The target was a YugN family protein from Cohnella, with the sequence: MLLENTGLVGVRSDLGHLDDSCDKLGFVRWQWEYRRATYDLKLHDRPSGNDYFLRMATRAIEGKLENPDAVLEIESVYIGRATFPHGMEYESKIPDAVMGIANQRMQELKKLLS

The starting binder was a nanobody (VHH), with the sequence: QVQLVESGGGLVQPGGSLRLSCVASGFTISRSVVNWFRQAPGKEREFVAGVSPSRKYLYYADSVKGRFTVSRDDAKNTVYLQMNSLKPEDTGVYYCKRSKGPRLEPLWGQGTQVTVSS

This is the structural model for those sequences.
């Protein structure tokens, strides 16, 4: 599910600062292209046993992603349910507890990036 | 006053080693990305190496991977560059830089000369 009005879309940061801020909050960067990366936060829901990922898609607007001075922009924020074995689906409702944690982490990240 | 001061440069033979230090004053590096750059005569400044404050992320230019190691010591407010297997093309002035960040102006050191020559 696309998350709008998070205050994160359009935020710019250099790669070094974004990596550090996201790491402090438990995000893991995934990258296979030299100008795009995602930052994923795994969230476990104990009642259902399901895992969810909060995903931020980013794009380098300056420089290359091997250089910590590259400037990245957050393009979109998604949350979805992890599916076996390695998939994601975005149709399921997100449990209130999972969404609450996701919102807290996004607010903390916004403060770190401000 | 806020500054970065590099030291440890010098003249070495090809295959030699040097260890550079970048000491910060007027601010703490514990929350900053401090990176190494270099500039050869007549060329543009190029990125060399960097380390995140958590040390989870290490950044290296392709030309130095496997030969250079970047590290930090937050208690000494210092970032290091261990340079091994030095080549003549590593010759230049080495600078440390505090990253721009969303709220910080870039801060550069004055540089230390490294010369690799027989």
């Amino acid at each position: 599910m696309l998350l709008e009005n998070t205050g994160l879309v359009g935020v710019r940061s250099d790669l070094g600062h974004l990596d550090d801020s996201c790491d402090k909050l438990g995000f893991v960067r995934w990258q296979w292209e030299y100008r795009r990366a995602t930052y994923d936060l795994k969230l476990h829901d104990r009642p259902s046993g399901n895992d969810y990922f909060l995903r931020m898609a980013t794009r380098a607007i300056e420089g290359k992603l091997e250089n910590p001075d590259a400037v990245l922009e957050i393009e979109s924020v998604y949350i979805g349910r992890a599916t076996f074995p390695h998939g994601m689906e975005y149709e399921s409702k997100i449990p209130d507890a999972v969404m609450g944690i996701a919102n807290q982490r996004m607010q903390e990240l916004k403060k770190l990036l401000s | 006053q806020v500054q970065l001061v590099e030291s440890g440069g010098g003249l070495v033979q090809p295959g030699g080693s040097l260890r550079l230090s970048c000491v910060a004053s007027g601010f703490t590096i514990s929350r900053s990305v401090v990176n190494w750059f270099r500039q050869a005569p007549g060329k543009e400044r190029e990125f060399v190496a960097g380390v995140s404050p958590s040390r989870k992320y290490l950044y290296y230019a392709d030309s130095v991977k496997g030969r250079f190691t970047v590290s930090r010591d937050d208690a000494k407010n210092t970032v290091y560059l261990q340079m091994n297997s030095l080549k003549p093309e590593d010759t230049g002035v080495y600078y440390c830089k505090r990253s721009k960040g969303p709220r910080l102006e870039p801060l550069w050191g004055q540089g230390t000369q490294v010369t690799v020559s027989s």

The site was largely acidic. A helical stretch of the target presented Leu15, Gly16 and His17 beside Asp19, Asp20 and Asp23, a nearby loop supplied Asn67, Pro68 and Asp69, and Leu113 contributed from near the C terminus. The nanobody set CDR2 against the helical aspartates, CDR1 and framework Phe47 against Gly16 and the loop, and CDR3 against Asp69, His17 and Leu113. Residues are numbered sequentially along each chain, without an antibody scheme. Every structure and binding outcome described here was computed rather than measured. Each round made one or two swaps in the best design so far, called the reference.

Round 1 combined Tyr57Lys and Tyr59Phe in CDR2, and predicted binding was reduced. In the starting design, binder Tyr57 lay against target Asp19, while binder Tyr59 hydrogen bonded to that aspartate and rested on target Leu15 and Pro68. The variant could not be placed reliably, so its contacts were unknown. Phenylalanine lacks the hydroxyl for that bond, but the two swaps could not be judged separately here.

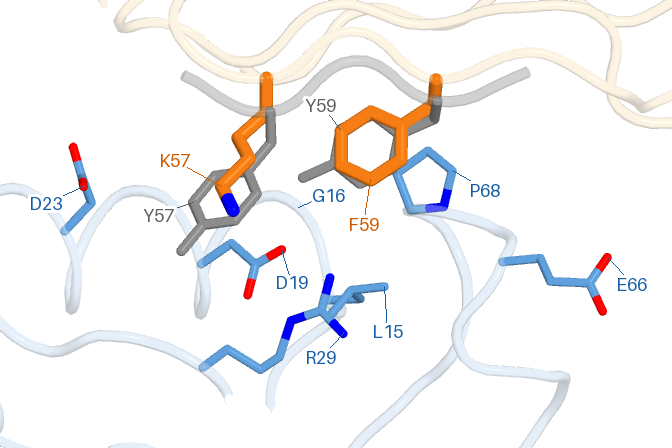
Tyr57Lys and Tyr59Phe, with old side chains in gray, new ones in orange and target residues, including Leu15, Asp19, Asp23 and Pro68, in blue. These views use one predicted model apiece and draw its polar contacts as dashes; the discussion ignores those that don't recur across predictions.

With Ser54His in round 2, the nanobody was predicted to bind less tightly than the reference. This CDR2 serine had hydrogen bonded to target Asp23. No dependable pose emerged for the variant, although a bulky imidazole plausibly could not reproduce the geometry of the short hydroxyl.

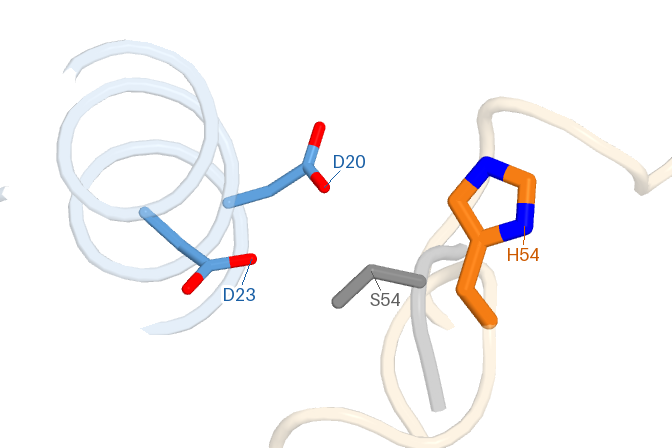
Ser54His beside target Asp20 and Asp23.

Round 3 tested Tyr59Phe alone, and computed affinity fell. The binding geometry again became uncertain. Since the swap kept the ring and removed only the hydroxyl, the result suggested that the hydrogen bond to target Asp19 mattered in its own right. The starting design remained the reference.

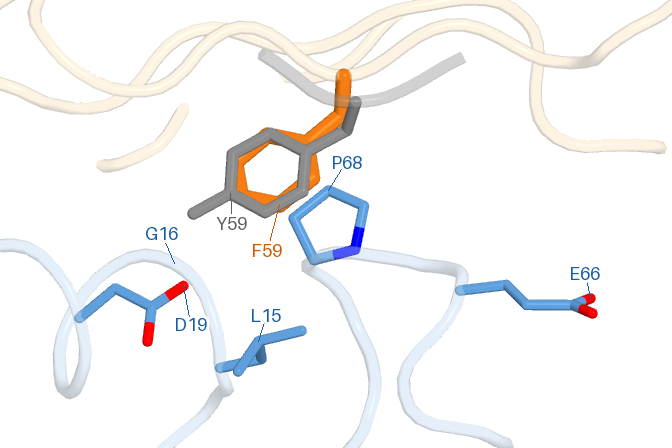
Tyr59Phe among target Leu15, Gly16, Asp19, Glu66 and Pro68.

Round 4 evaluated Tyr57Arg in CDR2 with Leu104Thr in CDR3, and the result was a tighter predicted binder. Arg57 kept the tyrosine's contact with target Asp19 and added salt bridges to Asp19 and Asp23, despite approaching the like charge of target Arg29. Binder Ser54 and Lys56 lost their polar links to Asp23, while binder Val33 gained contact with target Pro68 and binder Asn35 bonded to target Asp69. Position 104 made no stable contact before or after, so a long cation between the aspartates was the likelier cause, though it was not isolated. Both swaps were carried forward.

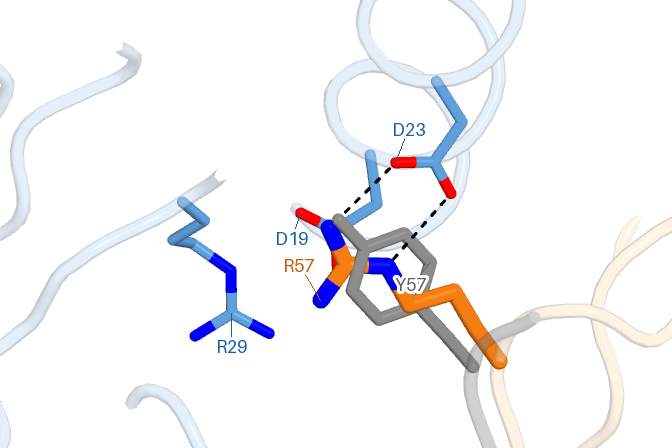
Tyr57Arg with target Asp19, Asp23 and Arg29.

Round 5 paired Tyr59Ser with Pro102Gly, and modelled binding was far looser than that of the new reference. Pro102 in CDR3 had rested against target His17, Leu113 and Ser114, and the variant had no trustworthy placement. Both swaps removed packing surface, and glycine may also have made the loop more flexible, so either could have contributed.

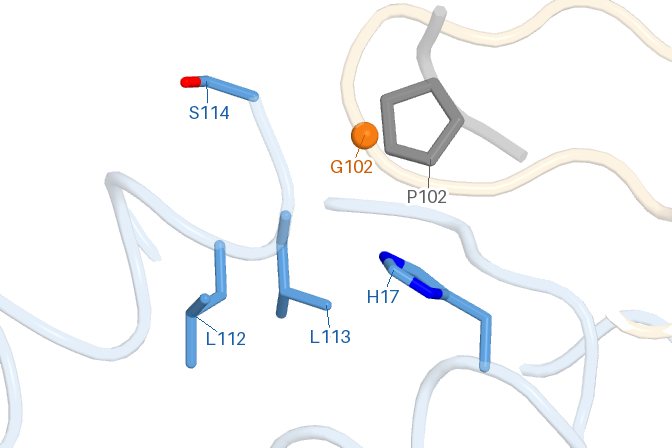
Pro102Gly near target His17, Leu112, Leu113 and Ser114.

Against the reference, the Asn35Met and Ser99Arg variant of round 6 was predicted to bind about equally well. Asn35 in CDR1 and Ser99 in CDR3 had each hydrogen bonded to target Asp69. Met35 instead lay against target Pro68 and Asp69, while Arg99 reached across Gly16, His17 and Pro68 and formed a salt bridge with target Asp14. Framework Asp62 gained bonds to target Tyr34 and Glu66, but binder Val33, Pro53 and Pro102 each lost some packing. Gains and losses apparently cancelled, and neither swap was kept.

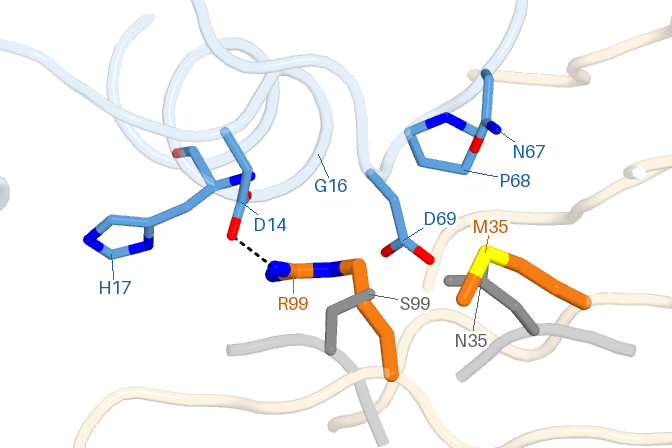
Asn35Met and Ser99Arg with target Asp14, Gly16, His17, Asn67, Pro68 and Asp69.

After Lys97Ala and Ser99Pro in round 7, predicted binding was greatly reduced. Both original CDR3 residues had engaged target Asp69, the lysine through a salt bridge and the serine through a hydrogen bond. The variant's position on the target was unresolved. Neither new side chain could partner a carboxylate in those ways, and proline may additionally have distorted the loop.

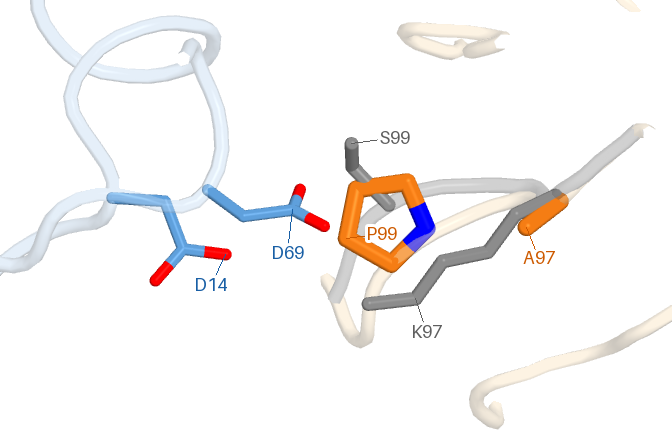
Lys97Ala and Ser99Pro, with the variant laid onto the earlier design's pose, near target Asp14 and Asp69.

With Tyr59Glu and Lys100Arg in round 8, the nanobody was expected to bind far less tightly. Lys100 in CDR3 had only grazed target Asp14, and no reliable pose showed what arginine did there. Glutamate at 59 removed the ring and would have brought a negative charge near target Asp19, making it the more plausible source of the loss.

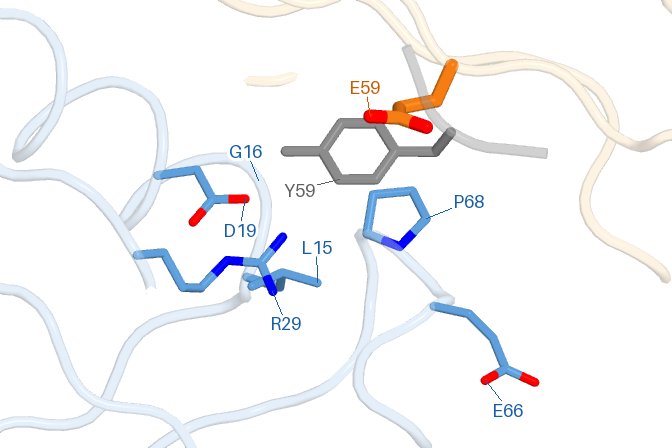
Tyr59Glu among target residues including Leu15, Asp19, Glu66 and Pro68.

For the Lys100Arg and Pro102Arg variant of round 9, computed affinity stayed about level. Arg100, like the lysine, made only glancing contact with target Asp14. Arg102 exchanged the proline's packing against target His17, Leu113 and Ser114 for a hydrogen bond to the backbone of target Lys111. Extra positive charge thus seemed insufficient in itself, even at an acidic site, and the round 4 design remained the reference.

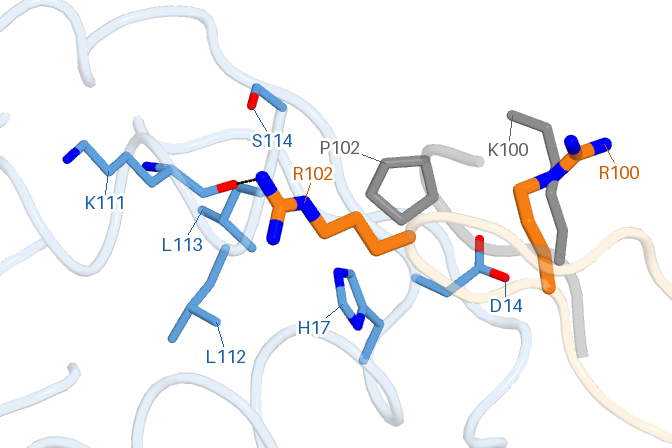
Lys100Arg and Pro102Arg with target Asp14, His17 and Lys111 through Ser114.

Round 10 evaluated Arg57His with Tyr59Val, which gave a much looser predicted binder. The variant could not be positioned with confidence. Histidine, shorter and mostly neutral, was unlikely to preserve the salt bridges to target Asp19 and Asp23, and valine offered neither the reach nor the hydroxyl of tyrosine. Their separate costs were unknown.

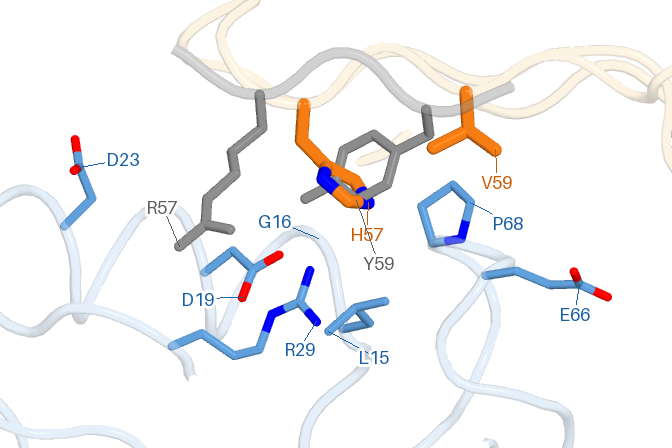
Arg57His and Tyr59Val near target residues including Leu15, Asp19, Asp23, Arg29 and Pro68.

Round 11 made Lys100Arg alone, and modelled binding was far tighter than that of the reference. Where lysine had merely brushed target Asp14, arginine settled against it and formed a salt bridge, although binder Arg57 lost its bridge to target Asp19. The charge was unchanged, so the longer reach and broad guanidinium group probably accounted for the gain. By comparison, Tyr59Glu in round 8 and Pro102Arg in round 9 had each masked a favorable swap. This variant became the reference.

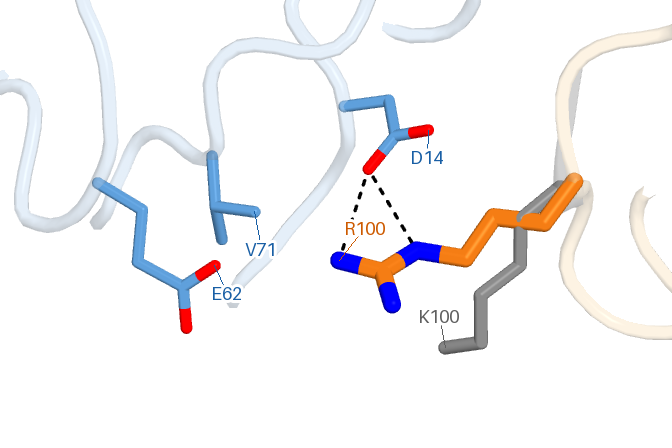
Lys100Arg with target Asp14, Glu62 and Val71.

Against that reference, the Gly101Thr and Thr104Val variant of round 12 was predicted to be the stronger binder. Gly101 had made no persistent contact, whereas threonine leaned on target His17 and may also have stiffened CDR3. Position 104 still had no lasting contact with the target, and binder Asn35 lost its bond to target Asp69. The new packing offered the simplest explanation, but an indirect effect of valine could not be excluded. Both swaps were retained.

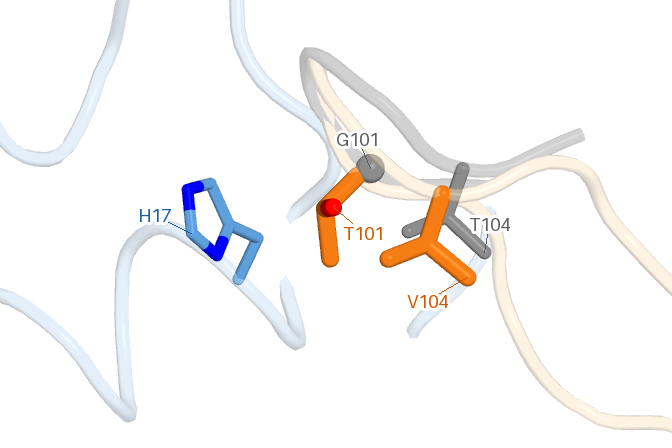
Gly101Thr and Thr104Val, shown with target His17.

After Ser54Gly and Glu105Pro in round 13, predicted binding was essentially unchanged. By this stage binder Ser54 only skimmed target Asp20, and glycine made no stable contact, nor did either residue at CDR3 position 105. Binder Asn35 and Arg57 recovered their respective polar links to target Asp69 and Asp19 without evident net benefit. The swapped positions appeared peripheral, and the reference stood.

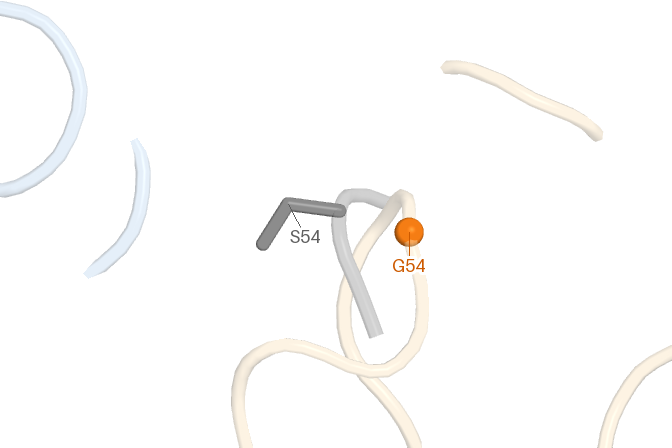
Ser54Gly, with no target residue close enough to be drawn.

With Ser54Thr and Ser99Pro in round 14, the nanobody was predicted to bind much less tightly. Thr54 remained marginal at target Asp20, but Pro99 lost the serine's hydrogen bond and scarcely met target Asp14 and Asp69. Binder Val33, Tyr59 and Arg100 also lost packing against target Pro68, Leu15 and Asp14, respectively, although the Asn35 and Arg57 links returned as in round 13. This pattern suggested that proline had shifted how the binder sat, though it was never tested alone.

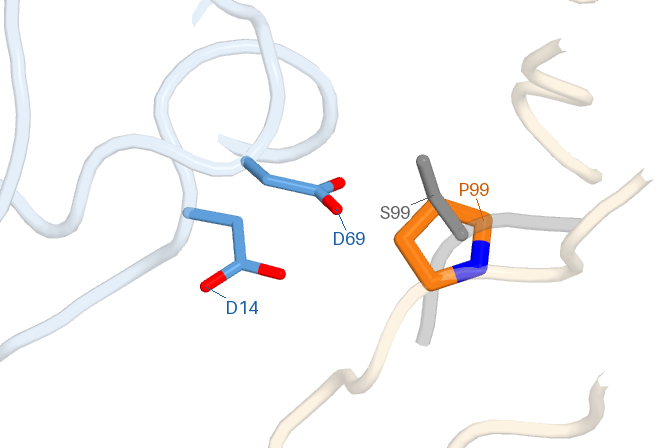
Ser99Pro near target Asp14 and Asp69.

For the Val33Leu and Ser99Asn variant of round 15, computed affinity fell. Leucine in CDR1 covered target Gly16 and Pro68 as valine had. Asn99 made only faint contacts with its target neighbors and did not replace the bond to Asp69, while binder Arg57 regained its bridge to target Asp19. The missing hydrogen bond was a reasonable explanation, but the added bulk of leucine might also have mattered.

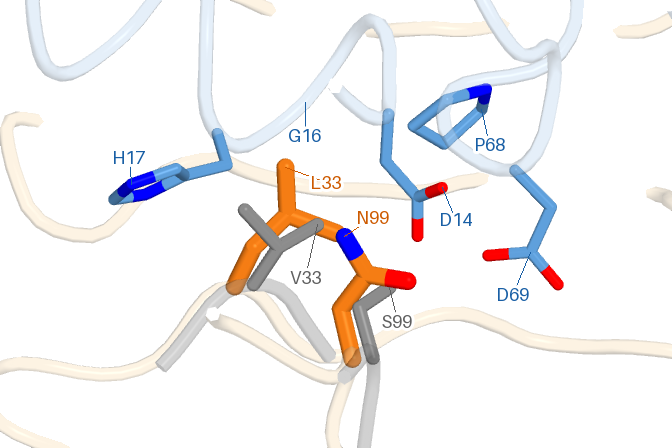
Val33Leu and Ser99Asn among target Asp14, Gly16, His17, Pro68 and Asp69.

Round 16 evaluated Arg100His, and the result was a far looser predicted binder. Histidine hardly reached target Asp14, losing both the packing and the salt bridge, and binder Pro102 came away from target His17. Relief of the like-charge approach between binder Asp62 and target Glu66 evidently did not compensate. Together with round 11, this implied that position 100 needed both charge and reach.

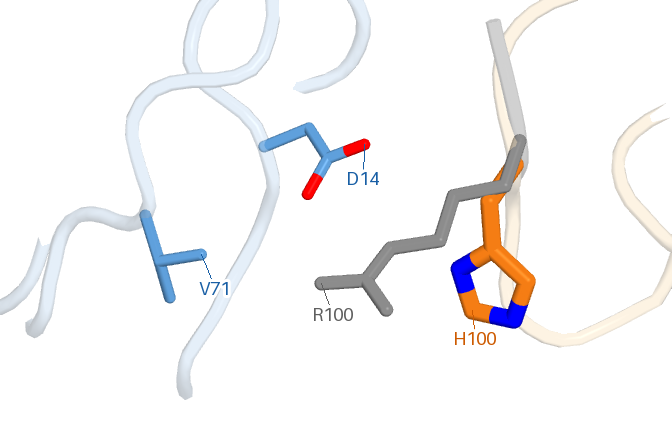
Arg100His beside target Asp14 and Val71.

The best design overall was that of round 12, which differed from the start by Tyr57Arg, Lys100Arg, Gly101Thr and Leu104Val. It was predicted to bind far better than the starting nanobody, with a confidently modelled interface, and its sequence was: QVQLVESGGGLVQPGGSLRLSCVASGFTISRSVVNWFRQAPGKEREFVAGVSPSRKRLYYADSVKGRFTVSRDDAKNTVYLQMNSLKPEDTGVYYCKRSRTPRVEPLWGQGTQVTVSS

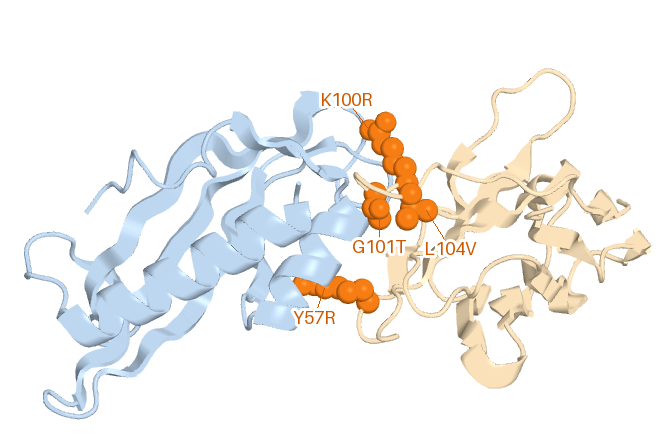
The whole final complex, with the target in pale blue, the binder in pale orange and the side chains that differ from the start as orange spheres.

Taken together, the predictions favored a binder that gave the target's aspartates well-placed partners. These were arginine at 100 for Asp14, the clearest single gain, arginine at 57 for Asp23, tyrosine at 59 for Asp19, and Lys97 with Ser99 for Asp69. Around them, binder Val33, Phe47 and the Tyr59 ring covered target Pro68, binder Pro53 met target Asp20, and compact Thr101 and Pro102 lay against target His17. The predictions disfavored every variant that replaced Tyr59, even with phenylalanine, as well as histidine or lysine at 100, arginine at 102 and, in the starting design, histidine at 54. Both variants with proline at 99 fared very poorly, and giving up the Ser99 hydrogen bond was tolerated only in a variant that gained substantial new contacts.